Researcher: The target is a bacterial Sortilin N-terminal domain-containing protein.

Target sequence: MGGLPTSTVNGFAVDPTNPQVMYVAMRDGVFRSDKAGDTWARAANGPKNVAALAVNPKKSAEVYAATADGKLFRSTDGGARWAEAR

Starting nanobody: EVQLLESGGGEVQPGGSLRLSCAASGFTFSVLSMSWYRQAPGKQREWVSHILSDGTTYYAESVKGRFTISRDNAKNTLYLQMSSLRAEDTAVYYCARLEVPPGDLFNVWGQGTLVTVKP

Backbone model:
Amino acid sequence: MGGLPTSTVNGFAVDPTNPQVMYVAMRDGVFRSDKAGDTWARAANGPKNVAALAVNPKKSAEVYAATADGKLFRSTDGGARWAEAR
Amino acid sequence: EVQLLESGGGEVQPGGSLRLSCAASGFTFSVLSMSWYRQAPGKQREWVSHILSDGTTYYAESVKGRFTISRDNAKNTLYLQMSSLRAEDTAVYYCARLEVPPGDLFNVWGQGTLVTVKP
């Protein structure tokens, strides 16, 4: 709710070292919560059509998003900025 | 050789229950997070539930209170107990091990098991 659209969640990841931090992928982009899902903010330059999300358990600011068309995006700042990784 | 094999799908009446299993092999199951996803015909794959290696669980809003994810690390098995099933739960259910680069990370999926909730 708090800022999250009412569409399908296509991917989910959680920071295993700080479970207050969660990520969801939806048609409209990647959303992040730092309140265990109470509030959500959309990443301004985040990838769309994301089919899978993962958090690096050893570097929790490092987050990966795989799009439905096969591209891979990476954030190194906890989902604030994203760039194509290959 | 990494493998995930889902089982336990079938036909069920509305309001019924099923327990899905996912047998894992070829990796150290007990230290990894695991997920369930589902895909209905003509729809995008939808995240259903997630479980951490320490047993902490997460659920999509559409299944909260009806589905329970669990794991048995001694048997290398992931479970999804589904109850109060509805027609909209009809889908192929997949278990997944989703890991980060540098390897081939998001690609460890099972073959899926079909759940059909009769109209």

Modeller: All the structures and binding effects discussed here are computed predictions, not measurements.

Researcher: With each chain numbered sequentially, what do the binder substitutions Y58R and P101L do?

Modeller: Y58, in CDR2, rests against target F12, V14 and M22, while P101, in CDR3, meets target Y64. The variant is predicted to bind far worse than the starting design and has no reliable pose. A charged arginine may suit that hydrophobic patch poorly, but P101L could also contribute.

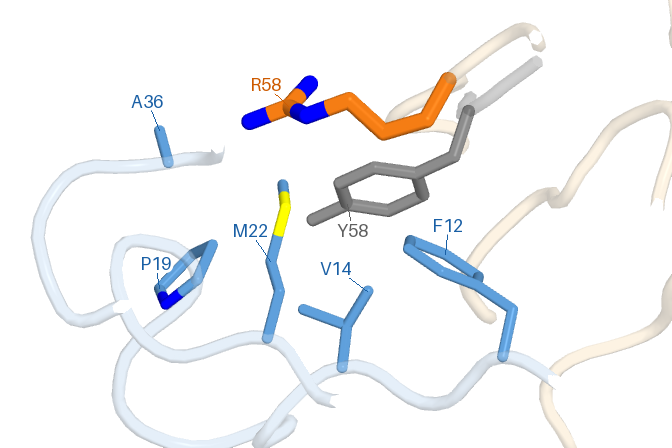
Y58R is shown near target F12, V14 and M22, with the old side chain gray, the new one orange and target residues blue. The close-ups each come from a single predicted structure, whose polar contacts are dashed; some don't hold up in repeat predictions, and the text doesn't count them.

Researcher: What about H50F with Y58W?

Modeller: H50, also in CDR2, shares target F12 with Y58. This pair scores far below the parent sequence, meaning the best design so far. No dependable pose emerges; perhaps two enlarged rings crowd the same spot.

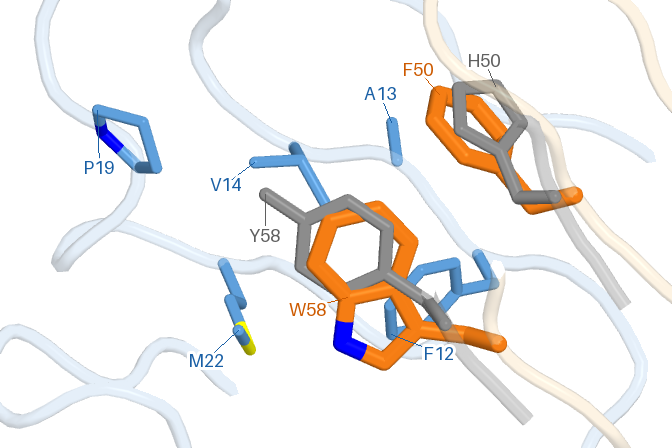
H50F and Y58W appear beside target F12, V14 and M22.

Researcher: And Y58F with V100H?

Modeller: Y58 covers the target's F12 patch, and V100, in CDR3, lies against target A54, V55, N56 and Y64. Predicted binding is far worse, with no convincing placement. Phenylalanine removes only a hydroxyl, so a polar histidine on a largely nonpolar surface seems the likelier problem.

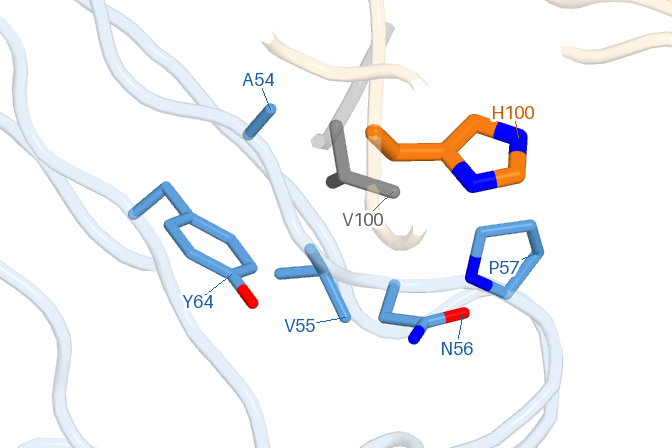
V100H is overlaid on the parent pose near target A54, V55, N56 and Y64.

Researcher: Suppose Y58F comes with L98R instead.

Modeller: Y58 sits on the F12 patch, whereas L98, in CDR3, only grazes target A52 and L53. The variant scores far below the parent sequence. Its pose is uncertain, but burying a long, charged side chain beside those nonpolar residues could be costly.

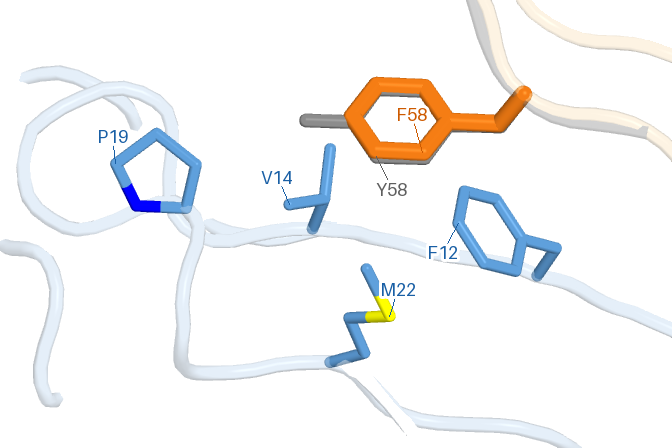
Y58F is placed on the parent pose beside target F12, V14, P19 and M22.

Researcher: How do L52W and F106H fare?

Modeller: Binder L52, in CDR2, brushes target V14, and F106, in CDR3, has no lasting target contact. Together they are predicted to bind far worse, leaving no trustworthy pose. Tryptophan might be too bulky, or histidine might unsettle the loop.

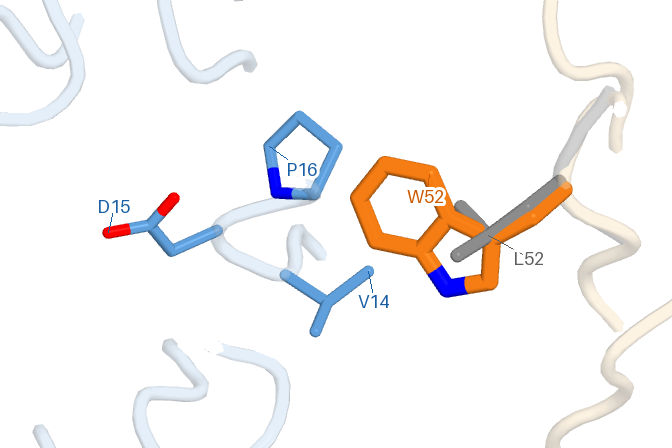
L52W is overlaid on the parent pose near target V14, D15 and P16.

Researcher: What happens with E99R and V100W in CDR3?

Modeller: E99 just reaches target A54, part of the surface that V100 covers. The variant scores about level with the parent sequence, which is retained. R99 makes no steady contact, while W100 keeps valine's partners and adds target P57. Binder Y37 and Y58 gain hydrogen bonds to the backbones of target F12 and P19, respectively, and L98 settles on target A54, but P101 leaves target Y64. Position 100 apparently has room for bulk, without a clear net benefit.

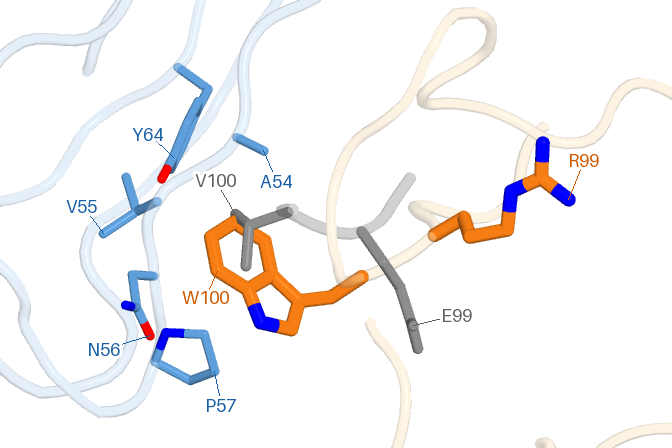
E99R and V100W are shown with target A54, V55, N56, P57 and Y64.

Researcher: And Y58W paired with F106Y?

Modeller: Y58 touches target F12, V14 and M22, while F106 has no regular partner. Predicted binding is essentially unchanged, so neither substitution is kept. W58 adds target P19, and Y106 still lacks a steady contact. Since tryptophan is tolerated here, H50F becomes the stronger suspect in their earlier pairing.

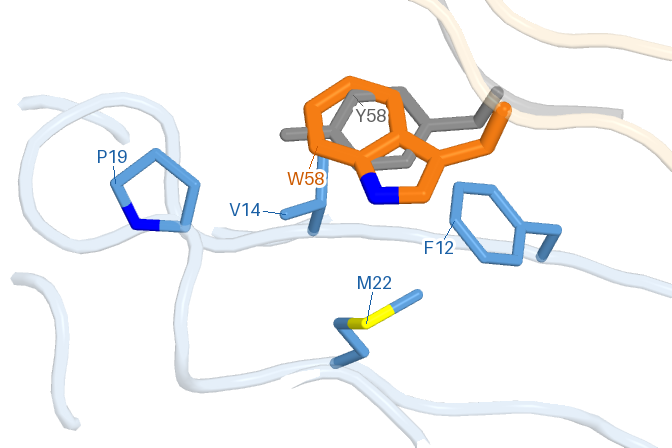
Y58W appears against target F12, V14, P19 and M22.

Researcher: What do Y58H and E99D give?

Modeller: Y58 lies on the F12 patch, and E99 skims target A54. This variant is predicted to bind worse. H58 keeps tyrosine's partners, while D99 loses that marginal touch. The contacts explain little, though a smaller, more polar ring may cover the patch less well.

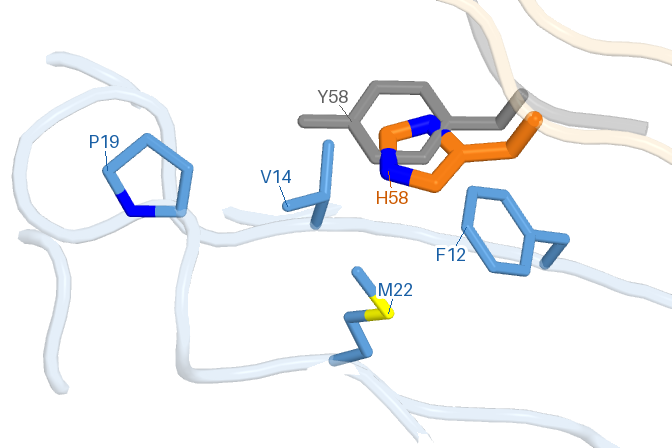
Y58H is shown beside target F12, V14, P19 and M22.

Researcher: How about H50F with Y58I?

Modeller: Both original rings lean on target F12. The variant scores far below the parent sequence and cannot be placed reliably. That adds to the suspicion around H50F, although losing the flat ring at 58 could matter too.

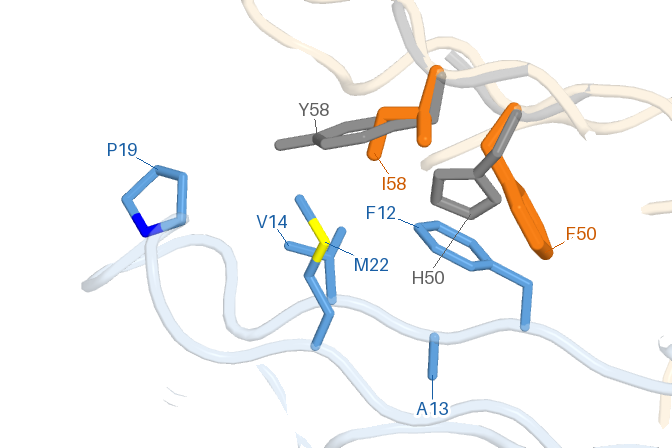
H50F and Y58I are laid onto the parent pose near target F12, V14 and M22.

Researcher: And Y58N with G103A?

Modeller: Y58 spans the F12 patch, while G103, in CDR3, makes no consistent target contact. Binding is predicted to be far worse, with the pose unresolved. Asparagine offers little hydrophobic surface, and alanine may restrict a bend that glycine allows.

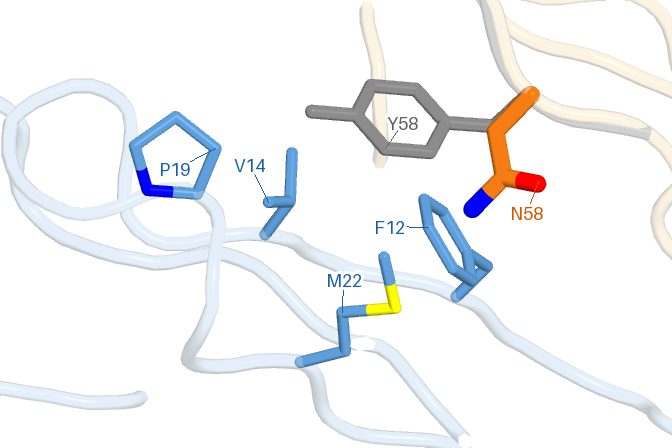
Y58N is overlaid on the parent pose beside target F12, V14, P19 and M22.

Researcher: What follows from V100I and P101S?

Modeller: Both old residues touch target Y64, and V100 also meets target A54, V55 and N56. The variant scores about the same as the parent sequence and is not adopted. I100 only grazes A54, and S101 has no steady partner. However, binder L98 now rests on target A54, and L105 on target A52 and L53, which may offset those losses.

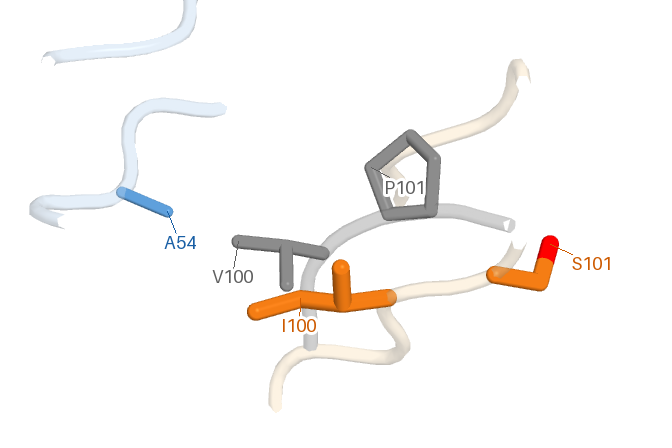
V100I and P101S appear near target A54, with the old binder laid onto the new pose.

Researcher: What about L52H and L98K?

Modeller: These leucines make only light contact, L52 with target V14 and L98 with target A52 and L53. The pair is predicted to bind far worse and yields no credible pose. Together with L98R, this suggests that positive charge is unwelcome at 98, though neither variant isolates it.

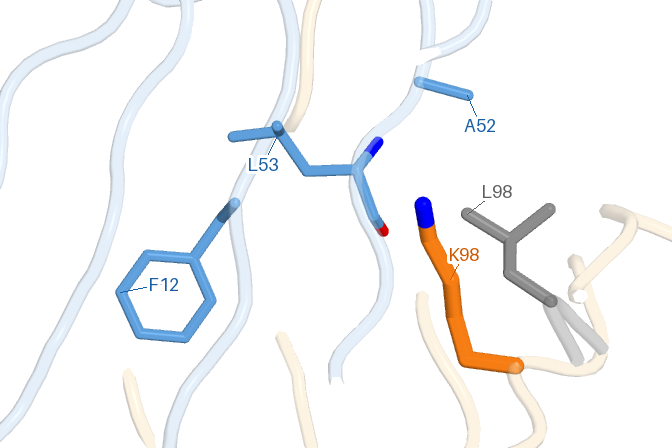
L98K is placed on the parent pose near target F12, A52 and L53.

Researcher: And P101S with F106L?

Modeller: P101 rests on target Y64, and F106 has no persistent contact. This variant scores above the parent sequence, and both substitutions carry forward. Neither new residue touches the target steadily. Instead, binder D104 gains a salt bridge to target R86, and L98 and L105 both press against target A52. The benefit probably comes indirectly, through a change in CDR3's shape, and cannot be assigned to either substitution alone.

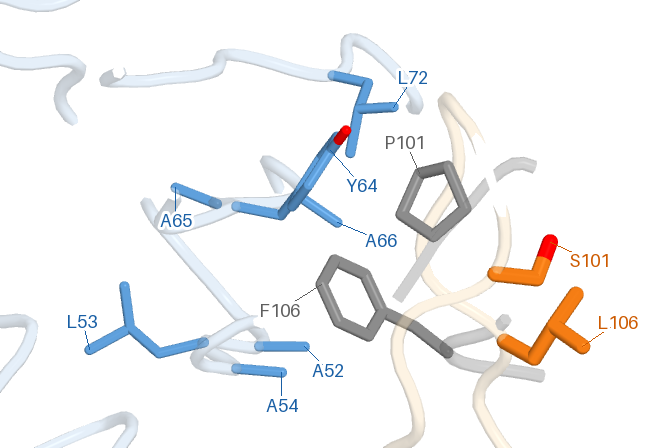
P101S and F106L are shown with target A52, A54, Y64 and L72.

Researcher: From that parent sequence, what do L52I and L105H do?

Modeller: Binder L52 now sits against target V14, and L105 against target A52 and Y64. The variant is predicted to bind far worse, in a different pose. I52 meets target V9 and N10, while H105 touches target M26 and F31 and forms a backbone-to-backbone hydrogen bond with target W40. Losing a hydrophobic anchor at 105 may drive the shift, though isoleucine's branching could contribute.

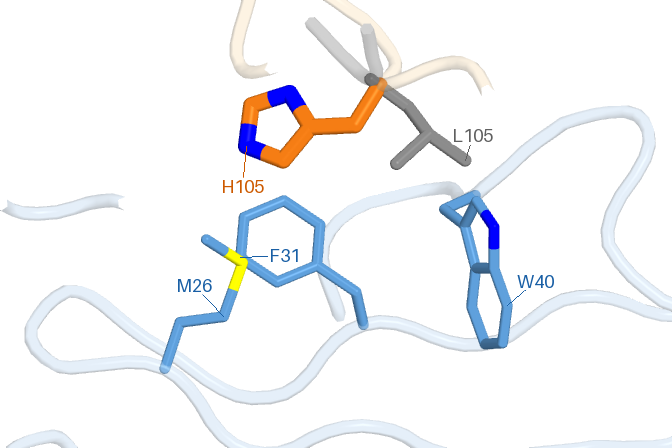
L105H appears near target M26, F31 and W40, with the old binder laid onto the new pose.

Researcher: How do L105E and N107T compare?

Modeller: L105 contacts target A52 and Y64, and its CDR3 neighbor N107 brushes target A52 and A66. The result scores far below the parent sequence, without a reliable pose. Plausibly, glutamate's charge is hard to bury where leucine sits, but the threonine's effect is unknown.

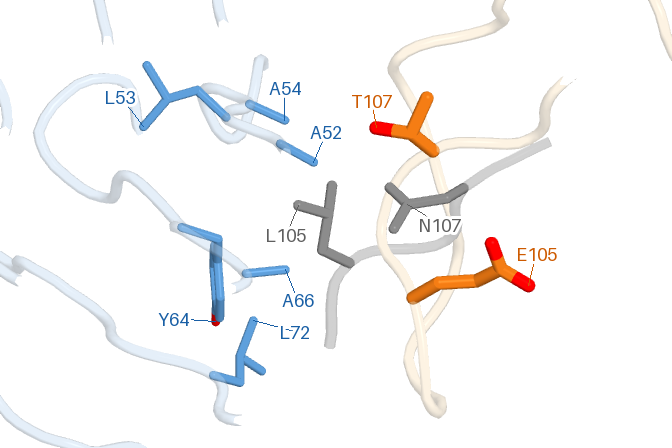
L105E and N107T are overlaid on the parent pose near target A52, Y64 and A66.

Researcher: What about Y58F with L98V?

Modeller: Y58 covers target F12, V14 and M22, and L98 leans on target A52. This variant is predicted to bind better and becomes the parent sequence. F58 keeps those partners and adds target P19, while V98 lightly touches target A52, L53 and A54. Binder L105 gains target A54, and framework E61 reaches target M1. Phenylalanine may suit the nonpolar patch, and valine may leave L105 more room. Y58F's earlier setbacks thus probably reflect its companions or the older CDR3.

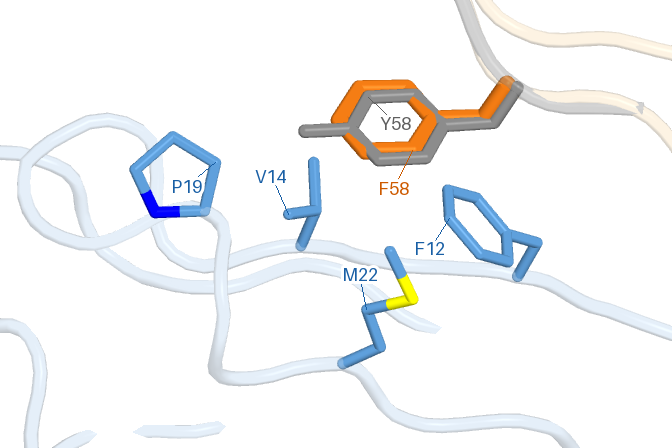
Y58F is shown against target F12, V14, P19 and M22.

Researcher: And V98I with V100I?

Modeller: V98 skims target A52, L53 and A54, while V100 covers target A54, V55, N56 and Y64. Predicted binding hardly changes, so both valines stay. I98 sits more firmly on A52, but I100 loses V55, and binder E61 leaves target M1. These small changes may cancel.

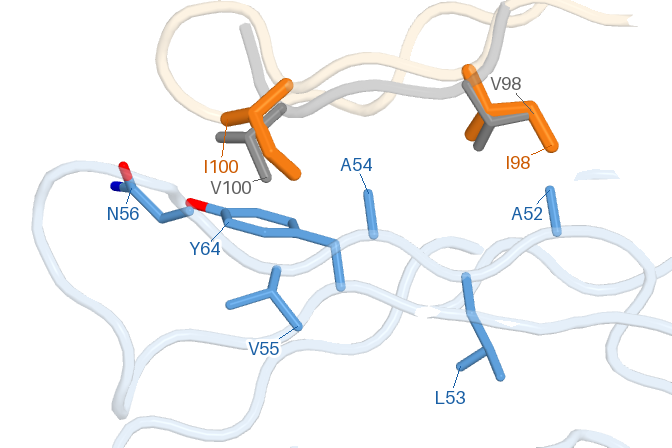
V98I and V100I appear beside target A52, A54, V55, N56 and Y64.

Researcher: What happens with V100I and L105I?

Modeller: V100 has those same partners, and L105 lies across target A52, L53, A54, Y64 and A65. The variant scores below the parent sequence. I100 retains only A54, while I105 loses L53 and adds target A66 and L72. Because V100I also appears in neutral variants, the cost may come from isoleucine's shape at 105 or from the combination.

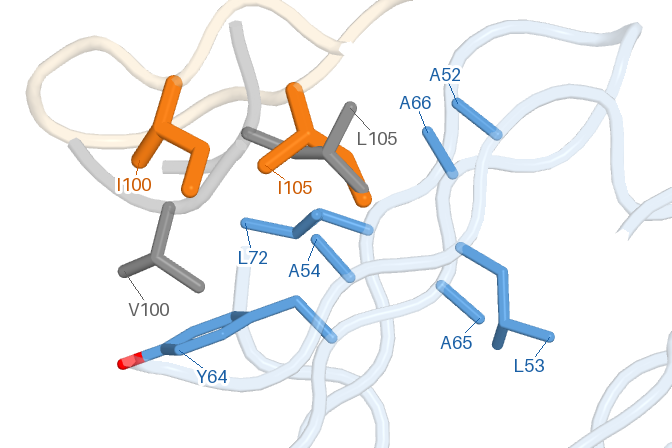
V100I and L105I are shown with target A52, A54, Y64, A66 and L72.

Researcher: Which design is best overall?

Modeller: The one carrying Y58F, L98V, P101S and F106L. It is predicted to bind far better than the start, with a confidently modelled interface.

Its sequence is: EVQLLESGGGEVQPGGSLRLSCAASGFTFSVLSMSWYRQAPGKQREWVSHILSDGTTFYAESVKGRFTISRDNAKNTLYLQMSSLRAEDTAVYYCARVEVSPGDLLNVWGQGTLVTVKP

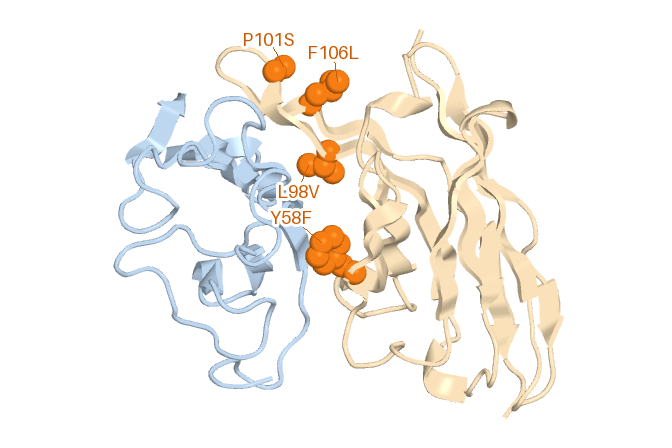
The whole final complex shows the target in pale blue and the binder in pale orange, with substituted side chains as orange spheres.

Researcher: So what does this target want from a binder?

Modeller: The predictions favor a framework that grips target residues 8 to 12. Binder W47 pairs its backbone with target V9 and rests against V9 and F12. Binder Q44 and R45 hydrogen-bond to target N10, Y37 meets target G11, and E46 meets target T8, although no variant tests these positions.

In CDR2, they favor a largely nonpolar aromatic ring at 58 over target F12, V14, P19 and M22, with H50 and L52 retained. In CDR3, they favor valine at 100 and leucine at 105 around target A54 and Y64, a compact hydrophobic residue at 98, and acidic D104 facing target R86. S101 and L106 appear to help indirectly.

They disfavor charge at 98 or 105, charged or small polar residues at 58, phenylalanine at 50, and histidine at 100 or 105. Since every variant pairs substitutions, each of these single-position preferences remains an inference.